# Variants of a minibinder against N-(5'-phosphoribosyl)anthranilate isomerase

Target, N-(5'-phosphoribosyl)anthranilate isomerase: MPHPTLRIKVCGLTSVAQALASATAGADWVGLNFHPGSPRRVDPALAAEIVAALPRTTEAVGLFVDRPPDEVAALADRIGLGIVQLHGQEPPEDLGRLGHLRLVRAFRIGSADAVAAMVAYLRRAEDLGRGPDEVLVDAYVPGCDGGTGQAIADHLFPLLPPLPRLILAGGLTPENVAERVARVRPWMVDVASGVESAPGQKDPDRVVAFIQAARSAVSTAP

Starting binder: QNDEDLFLPRSRLLQYADNYVKYKFEVKRAEGTTLTPEELQKLKDFLLSFGVSEEKFDEAVKKHGQ

Predicted starting complex, target first:
Amino acid sequence: MPHPTLRIKVCGLTSVAQALASATAGADWVGLNFHPGSPRRVDPALAAEIVAALPRTTEAVGLFVDRPPDEVAALADRIGLGIVQLHGQEPPEDLGRLGHLRLVRAFRIGSADAVAAMVAYLRRAEDLGRGPDEVLVDAYVPGCDGGTGQAIADHLFPLLPPLPRLILAGGLTPENVAERVARVRPWMVDVASGVESAPGQKDPDRVVAFIQAARSAVSTAP
Amino acid sequence: QNDEDLFLPRSRLLQYADNYVKYKFEVKRAEGTTLTPEELQKLKDFLLSFGVSEEKFDEAVKKHGQ
Repeated sequence: MPHPTLRIKVCGLTSVAQALASATAGADWVGLNFHPGSPRRVDPALAAEIVAALPRTTEAVGLFVDRPPDEVAALADRIGLGIVQLHGQEPPEDLGRLGHLRLVRAFRIGSADAVAAMVAYLRRAEDLGRGPDEVLVDAYVPGCDGGTGQAIADHLFPLLPPLPRLILAGGLTPENVAERVARVRPWMVDVASGVESAPGQKDPDRVVAFIQAARSAVSTAP
Repeated sequence: QNDEDLFLPRSRLLQYADNYVKYKFEVKRAEGTTLTPEELQKLKDFLLSFGVSEEKFDEAVKKHGQ
């Protein structure tokens, strides 16, 4: 019997070679970061090269932080991105202005109040006529429990509403992803630093290990 | 457009609301206390603001506040 396939996103690609290696390893999405403050930032020319080089089995996602939605749409159209991720404080009113794009809305979840704020956001977006296509939950909260914020985030997972296309992110590694998948049962997992040797430098062996660990957790889940 | 087409349909919203009320009381019980009337009113105002009825809120409080 074929097992349900868990979707994998590898985020923060900074070269064509890293993007292709991630796709070959089995990534369904690769993330390209356009935020000027990110050590993983790519410029539009490199992003276009990556998009053009990807096999049909892998899609690129453009990550943006607090950029005007018309600028996001124009850049996505120029590069050929079909998927954008909003990872800042973008208000729900922005989502309808990106209607031709598949839309990931990302939330940093470090408290029950942050989960409540996310629920209110999603309801408001739907009332305005456009919710996101996927929700990404960034569950890593540095230092909240004396230096290992992951324990606090673990207590918050039961509070999440049952999101149909949940992307689980935040502190995932080859060593911890199987347990997180089994507990949360997300639609997709997202990894950046957990498979890097340095910021913006993917370790191909760790990318393979991450994908194998994540998918093995789905095949053994009840 | 019917409720099932929404990203967060009413049934999922009600599940969330019940779990959120439960969580608030569990935190207080771990501290040896309970929600004050002011805290209950803030929680009520929040949940009602996006479509949880007063009846469903009262049910959750009765269920989890004992």

All structures and outcomes described here are computed predictions, and none is an experimental measurement.

## Step 1: L6R

Consider L6R. Relative to the running best, here the starting binder, predicted affinity is lowered. The mutation replaces a hydrophobic leucine in a binder loop with a positively charged arginine. Neither version can be placed reliably on the target, so contacts cannot explain the drop. L6 stays.

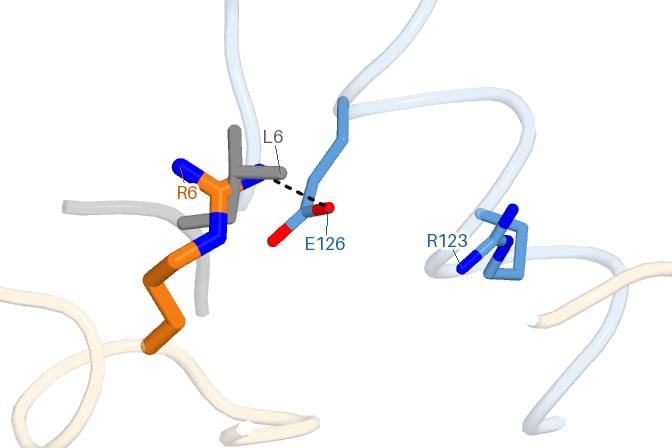
L6R near target R123 and E126, with the old side chain in gray, the new one in orange and the target's residues in blue. These views use one predicted model apiece and draw its polar contacts as dashes; the discussion ignores those that don't recur across predictions.

## Step 2: R12E

Carrying R12E, the binder is predicted to bind much like the running best. This mutation reverses a charge in the binder's first helix. The binding position is uncertain with either charge, so the tie says little about what this site prefers. The starting binder remains the running best.

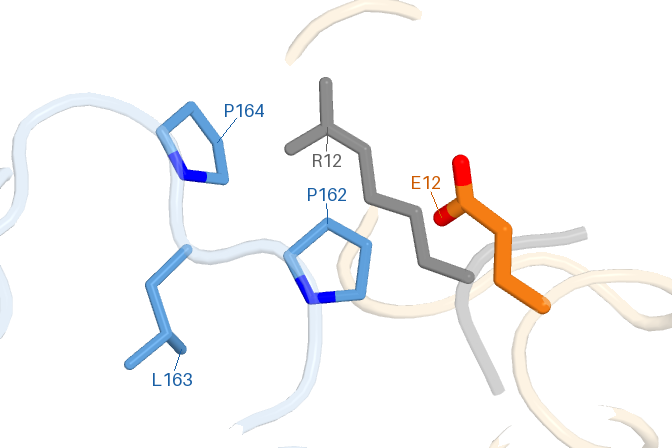
R12E, with target P162, L163 and P164.

## Step 3: Y16L

For the Y16L variant, predicted affinity falls relative to the running best. Leucine keeps this position in the first helix hydrophobic but gives up tyrosine's aromatic ring and hydroxyl. Its smaller surface may matter, although there is no dependable model of either complex to check that against. The mutation is dropped.

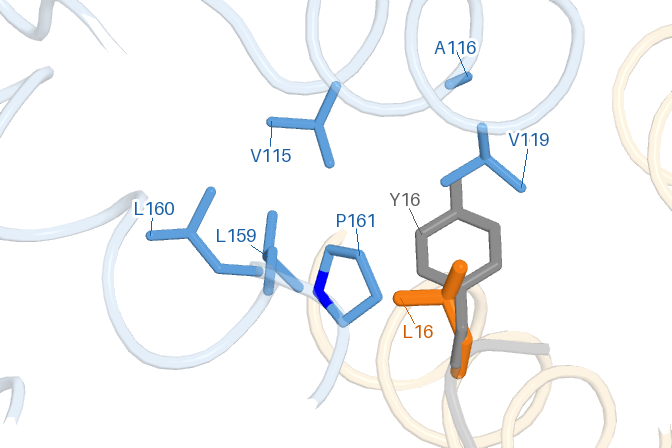
Y16L, with target V115, A116, V119, L159, L160 and P161.

## Step 4: Y16W

The binder carrying Y16W far outperforms the running best in predicted binding. With tyrosine it has no well-defined position on the target, whereas with tryptophan it settles into one. W16 lies against V115, A116 and V119 on a target helix and P161 on a target loop, and it forms a hydrogen bond to the backbone of target L159.

Tryptophan offers a broad nonpolar face and a ring NH that can donate a hydrogen bond. That combination plausibly suits a hydrophobic patch bordered by exposed backbone. The Y16W variant becomes the running best.

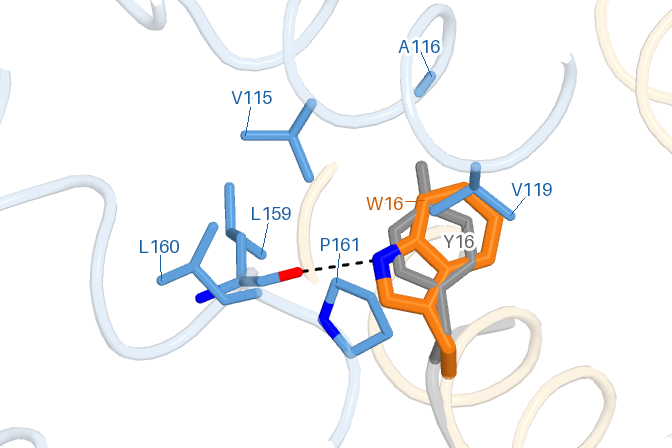
Y16W, with target V115, A116, V119, L159, L160 and P161.

## Step 5: K24N

According to the predictions, K24N appears to compromise binding. K24, in the binder's first helix, forms a salt bridge with target D113, while asparagine makes no lasting contact with the target. Being shorter and neutral, it probably lacks both the reach and the attraction to hold the aspartate. K24 is retained.

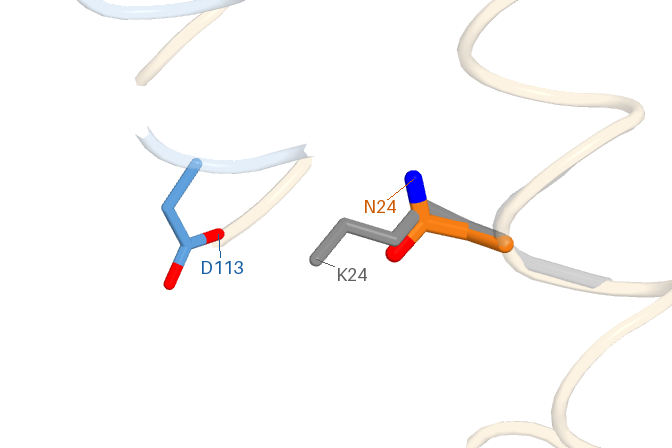
K24N, with target D113.

## Step 6: R12N

With R12N, the binder is expected to hold the target less firmly than the running best does. Arginine rests against target P162, and asparagine keeps that contact while adding a hydrogen bond to the proline's backbone. Binder Q15 also gains contact with P162, and binder F50 gains a backbone hydrogen bond to target R123.

Against these gains, binder F7 loses contact with target D133, binder L8 loses its backbone hydrogen bond to target R123, and binder W16 leaves target V115. The interface seems to shift at a net cost, so an added hydrogen bond has to be weighed against changes elsewhere. R12N is set aside.

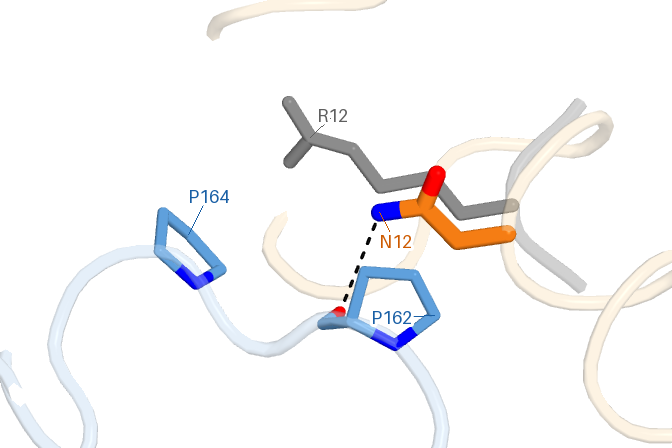
R12N, with target P162 and P164.

## Step 7: Y20F

Consider Y20F. Relative to the running best, computed affinity is sharply lowered. Y20, in the binder's first helix, sets its ring against target A112 and A116 and forms a hydrogen bond to target D113. With phenylalanine, the binder can no longer be positioned with confidence.

The two side chains differ only by a hydroxyl, which suggests that the bond to D113 helps fix the orientation of the whole binder. Y20 stays.

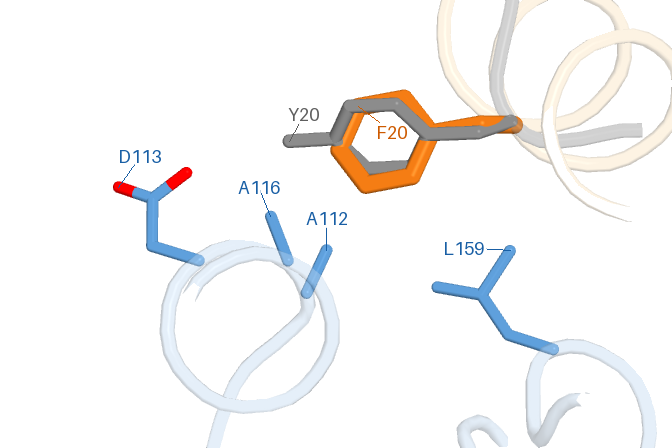
Y20F, with target A112, D113, A116 and L159.

## Step 8: F7I

Carrying F7I, the binder is predicted to bind better than the running best. F7, in the loop before the binder's first helix, spreads across target P132, D133, E134, V135, L163, P164 and R165. Isoleucine gives up D133, L163 and P164, keeps the others and reaches target L122. Both make a backbone hydrogen bond to target E126.

Nearby, binder L8 exchanges target V119 for L163, while binder R12 gains contact with target P164 and a hydrogen bond to the backbone of target P162. A smaller, branched side chain may let the loop and its neighbors sit more snugly. F7I joins Y16W in the running best.

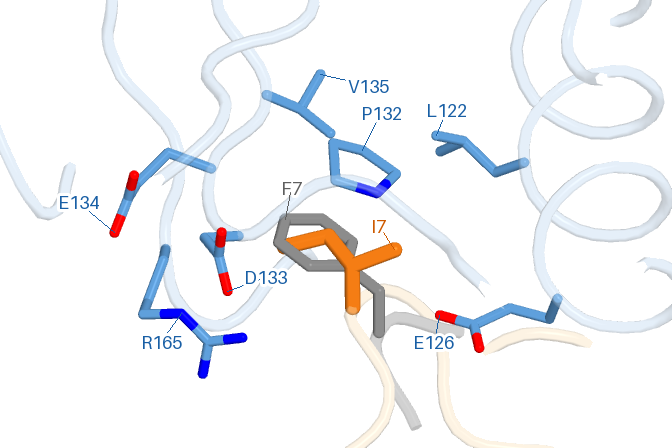
F7I, with target L122, E126, P132, D133, E134, V135 and R165.

## Step 9: R12A

For the R12A variant, modelled affinity rises relative to the running best. Arginine touches target P162 and P164 and bonds to the P162 backbone, whereas alanine keeps only the nonpolar contact with P162. Binder L8 gains contact with target P161, and binder I7 loses its backbone hydrogen bond to target E126.

The contacts alone do not explain the gain. Alanine favors helices and can meet a proline ring without burying polar atoms, which may distinguish it from arginine, glutamate and asparagine, though the last two appear in different backgrounds. R12A is carried forward with F7I+Y16W.

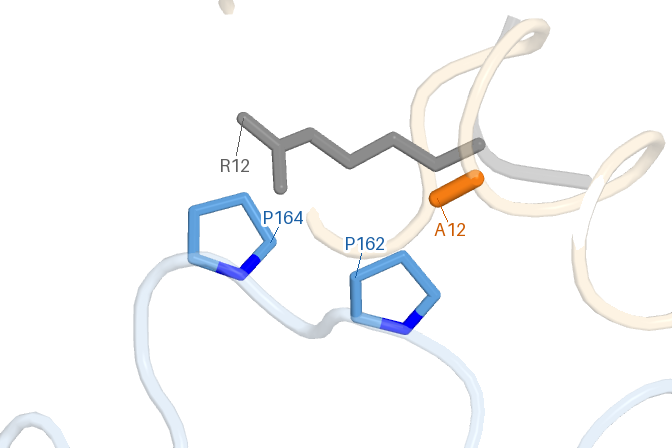
R12A, with target P162 and P164.

## Step 10: W16Y

The binder carrying W16Y falls far short of the running best in predicted binding. The restored tyrosine still meets target V119 and P161 and picks up V115, but it lacks tryptophan's contact with A116 and its hydrogen bond to the L159 backbone. Binder F46 also loses contact with target A120.

Even with F7I+R12A present, the size and shape of the indole ring appear to matter greatly. W16 is kept.

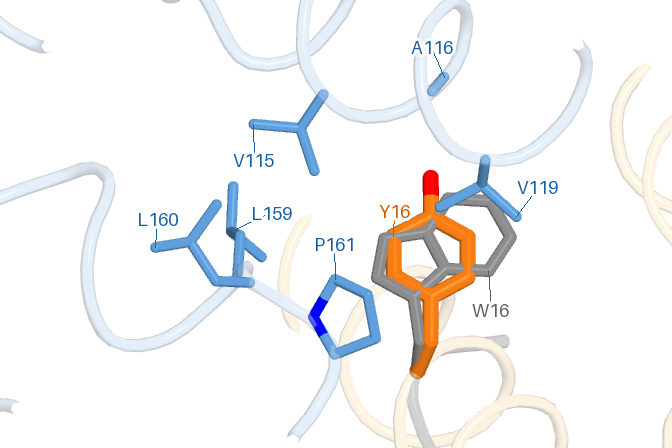
W16Y, with target V115, A116, V119, L159, L160 and P161.

## Step 11: F46I

In the predictions, F46I appears to be neutral for binding. F46, in the binder's second helix, leans on target A116 and A120, while isoleucine makes no persistent contact. The tie suggests that this contact contributes little, since a residue can touch the target without being essential. The running best keeps F46.

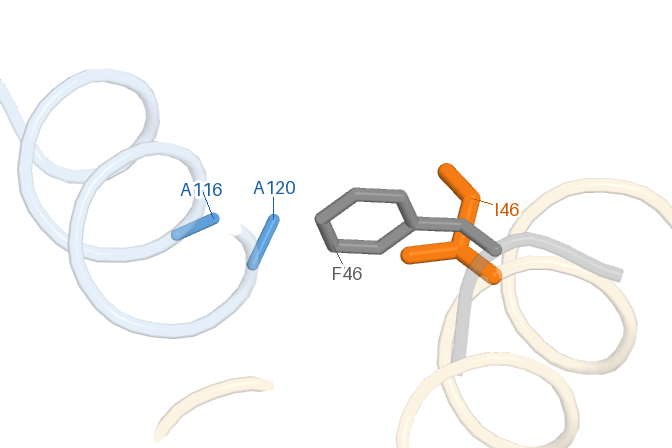
F46I, with target A116 and A120.

## Step 12: F50Y

With F50Y, the binder is predicted to hold the target less firmly than the running best does. F50, also in the binder's second helix, contacts target V119, A120 and R123 and makes a backbone hydrogen bond to R123. Tyrosine preserves all of this except the V119 contact. Its hydroxyl adds length and polarity, which may be awkward to accommodate against the target helix. The mutation is not kept.

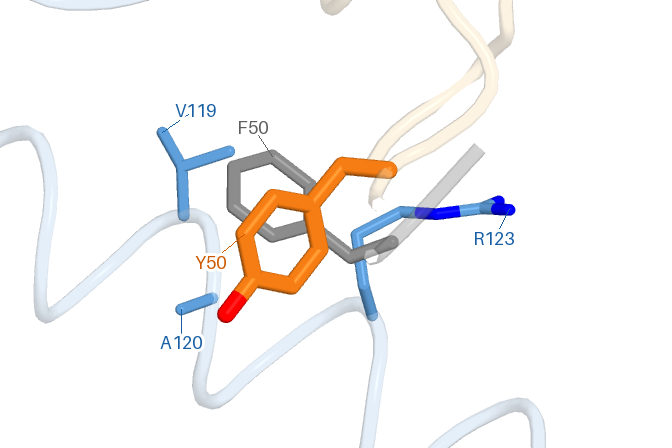
F50Y, with target V119, A120 and R123.

## Step 13: N19W

Consider N19W. Relative to the running best, predicted affinity is lowered. N19, in the binder's first helix, forms a hydrogen bond to the backbone of target P158, and tryptophan replaces this with nonpolar contact to target L159. Binder W16 regains target V115, but binder Y20 loses target A112 and binder Y23 loses L159.

The large ring may simply displace its neighbors from surface they already cover. N19 remains.

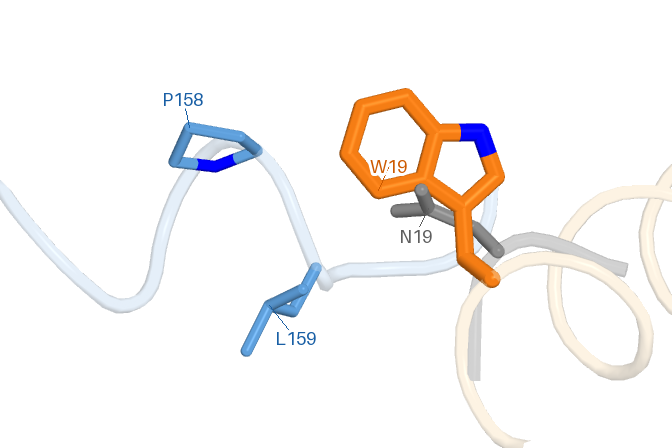
N19W, with target P158 and L159.

## Step 14: Q15F

Carrying Q15F, the binder is expected to bind about as well as the running best. From the binder's first helix, glutamine and phenylalanine both rest on target P162. The aromatic ring finds no additional partner, which may be why its greater hydrophobicity brings no clear benefit. Q15 stays.

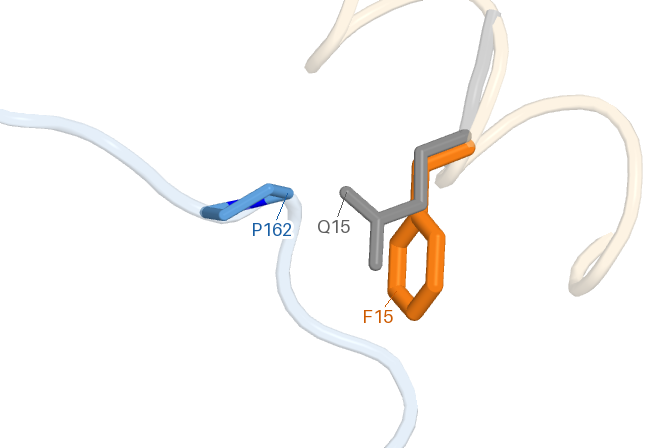
Q15F, with target P162.

## Step 15: F50V

For the F50V variant, predicted affinity rises relative to the running best. Valine keeps the contacts with target A120 and R123, including the backbone hydrogen bond, and gives up target V119.

Tyrosine has the same contacts with the opposite outcome, so the loss of V119 cannot by itself explain either result. One reasonable inference is that a compact, nonpolar side chain fits here more easily than either aromatic ring. F50V is carried forward.

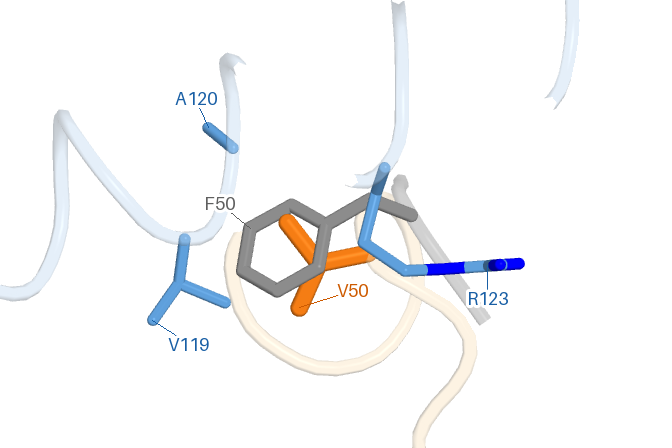
F50V, with target V119, A120 and R123.

## F7I+R12A+Y16W+F50V

The best design of the series carries F7I+R12A+Y16W+F50V. It ranks far above the starting binder in predicted binding, and its interface is modelled with confidence.

Final binder: QNDEDLILPRSALLQWADNYVKYKFEVKRAEGTTLTPEELQKLKDFLLSVGVSEEKFDEAVKKHGQ

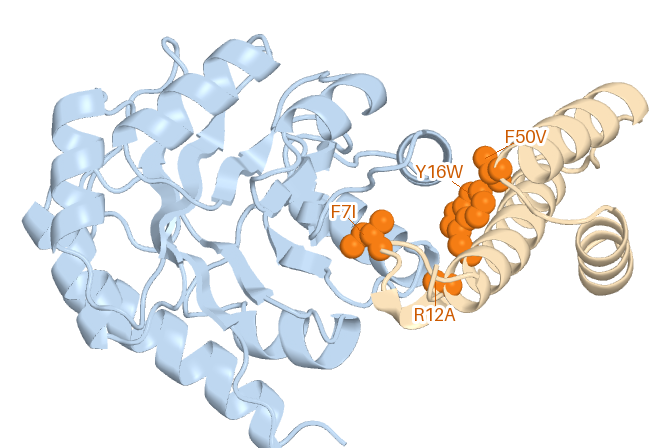
The whole final complex, with the target in pale blue, the binder in pale orange and the side chains that differ from the start as orange spheres.

## What this target wants from a binder

The predictions favor a binder anchored through its first helix. Position 16 calls for tryptophan, which covers target A116, V119 and P161. Its hydrogen bond to target L159 is not among the final contacts, so its broad ring may be the more important feature. Target D113 is best served by a tyrosine hydroxyl at binder position 20 and a long, positive side chain at position 24.

Around these anchors, the predictions favor compact, nonpolar side chains: isoleucine at position 7 against target P132, E134, V135 and R165, alanine at 12 against target P162, and valine at 50 against target A120 and R123. Binder positions 15 and 46 tolerate the replacements tried. Binder D5, L8, P9 and Y23 also contact the target, but their preferences are untested.

Above all, the predictions argue against shrinking W16 or removing the hydroxyl of Y20. They also disfavor asparagine at 12 or 24, tryptophan at 19, tyrosine at 50 and, in the starting background, arginine at 6.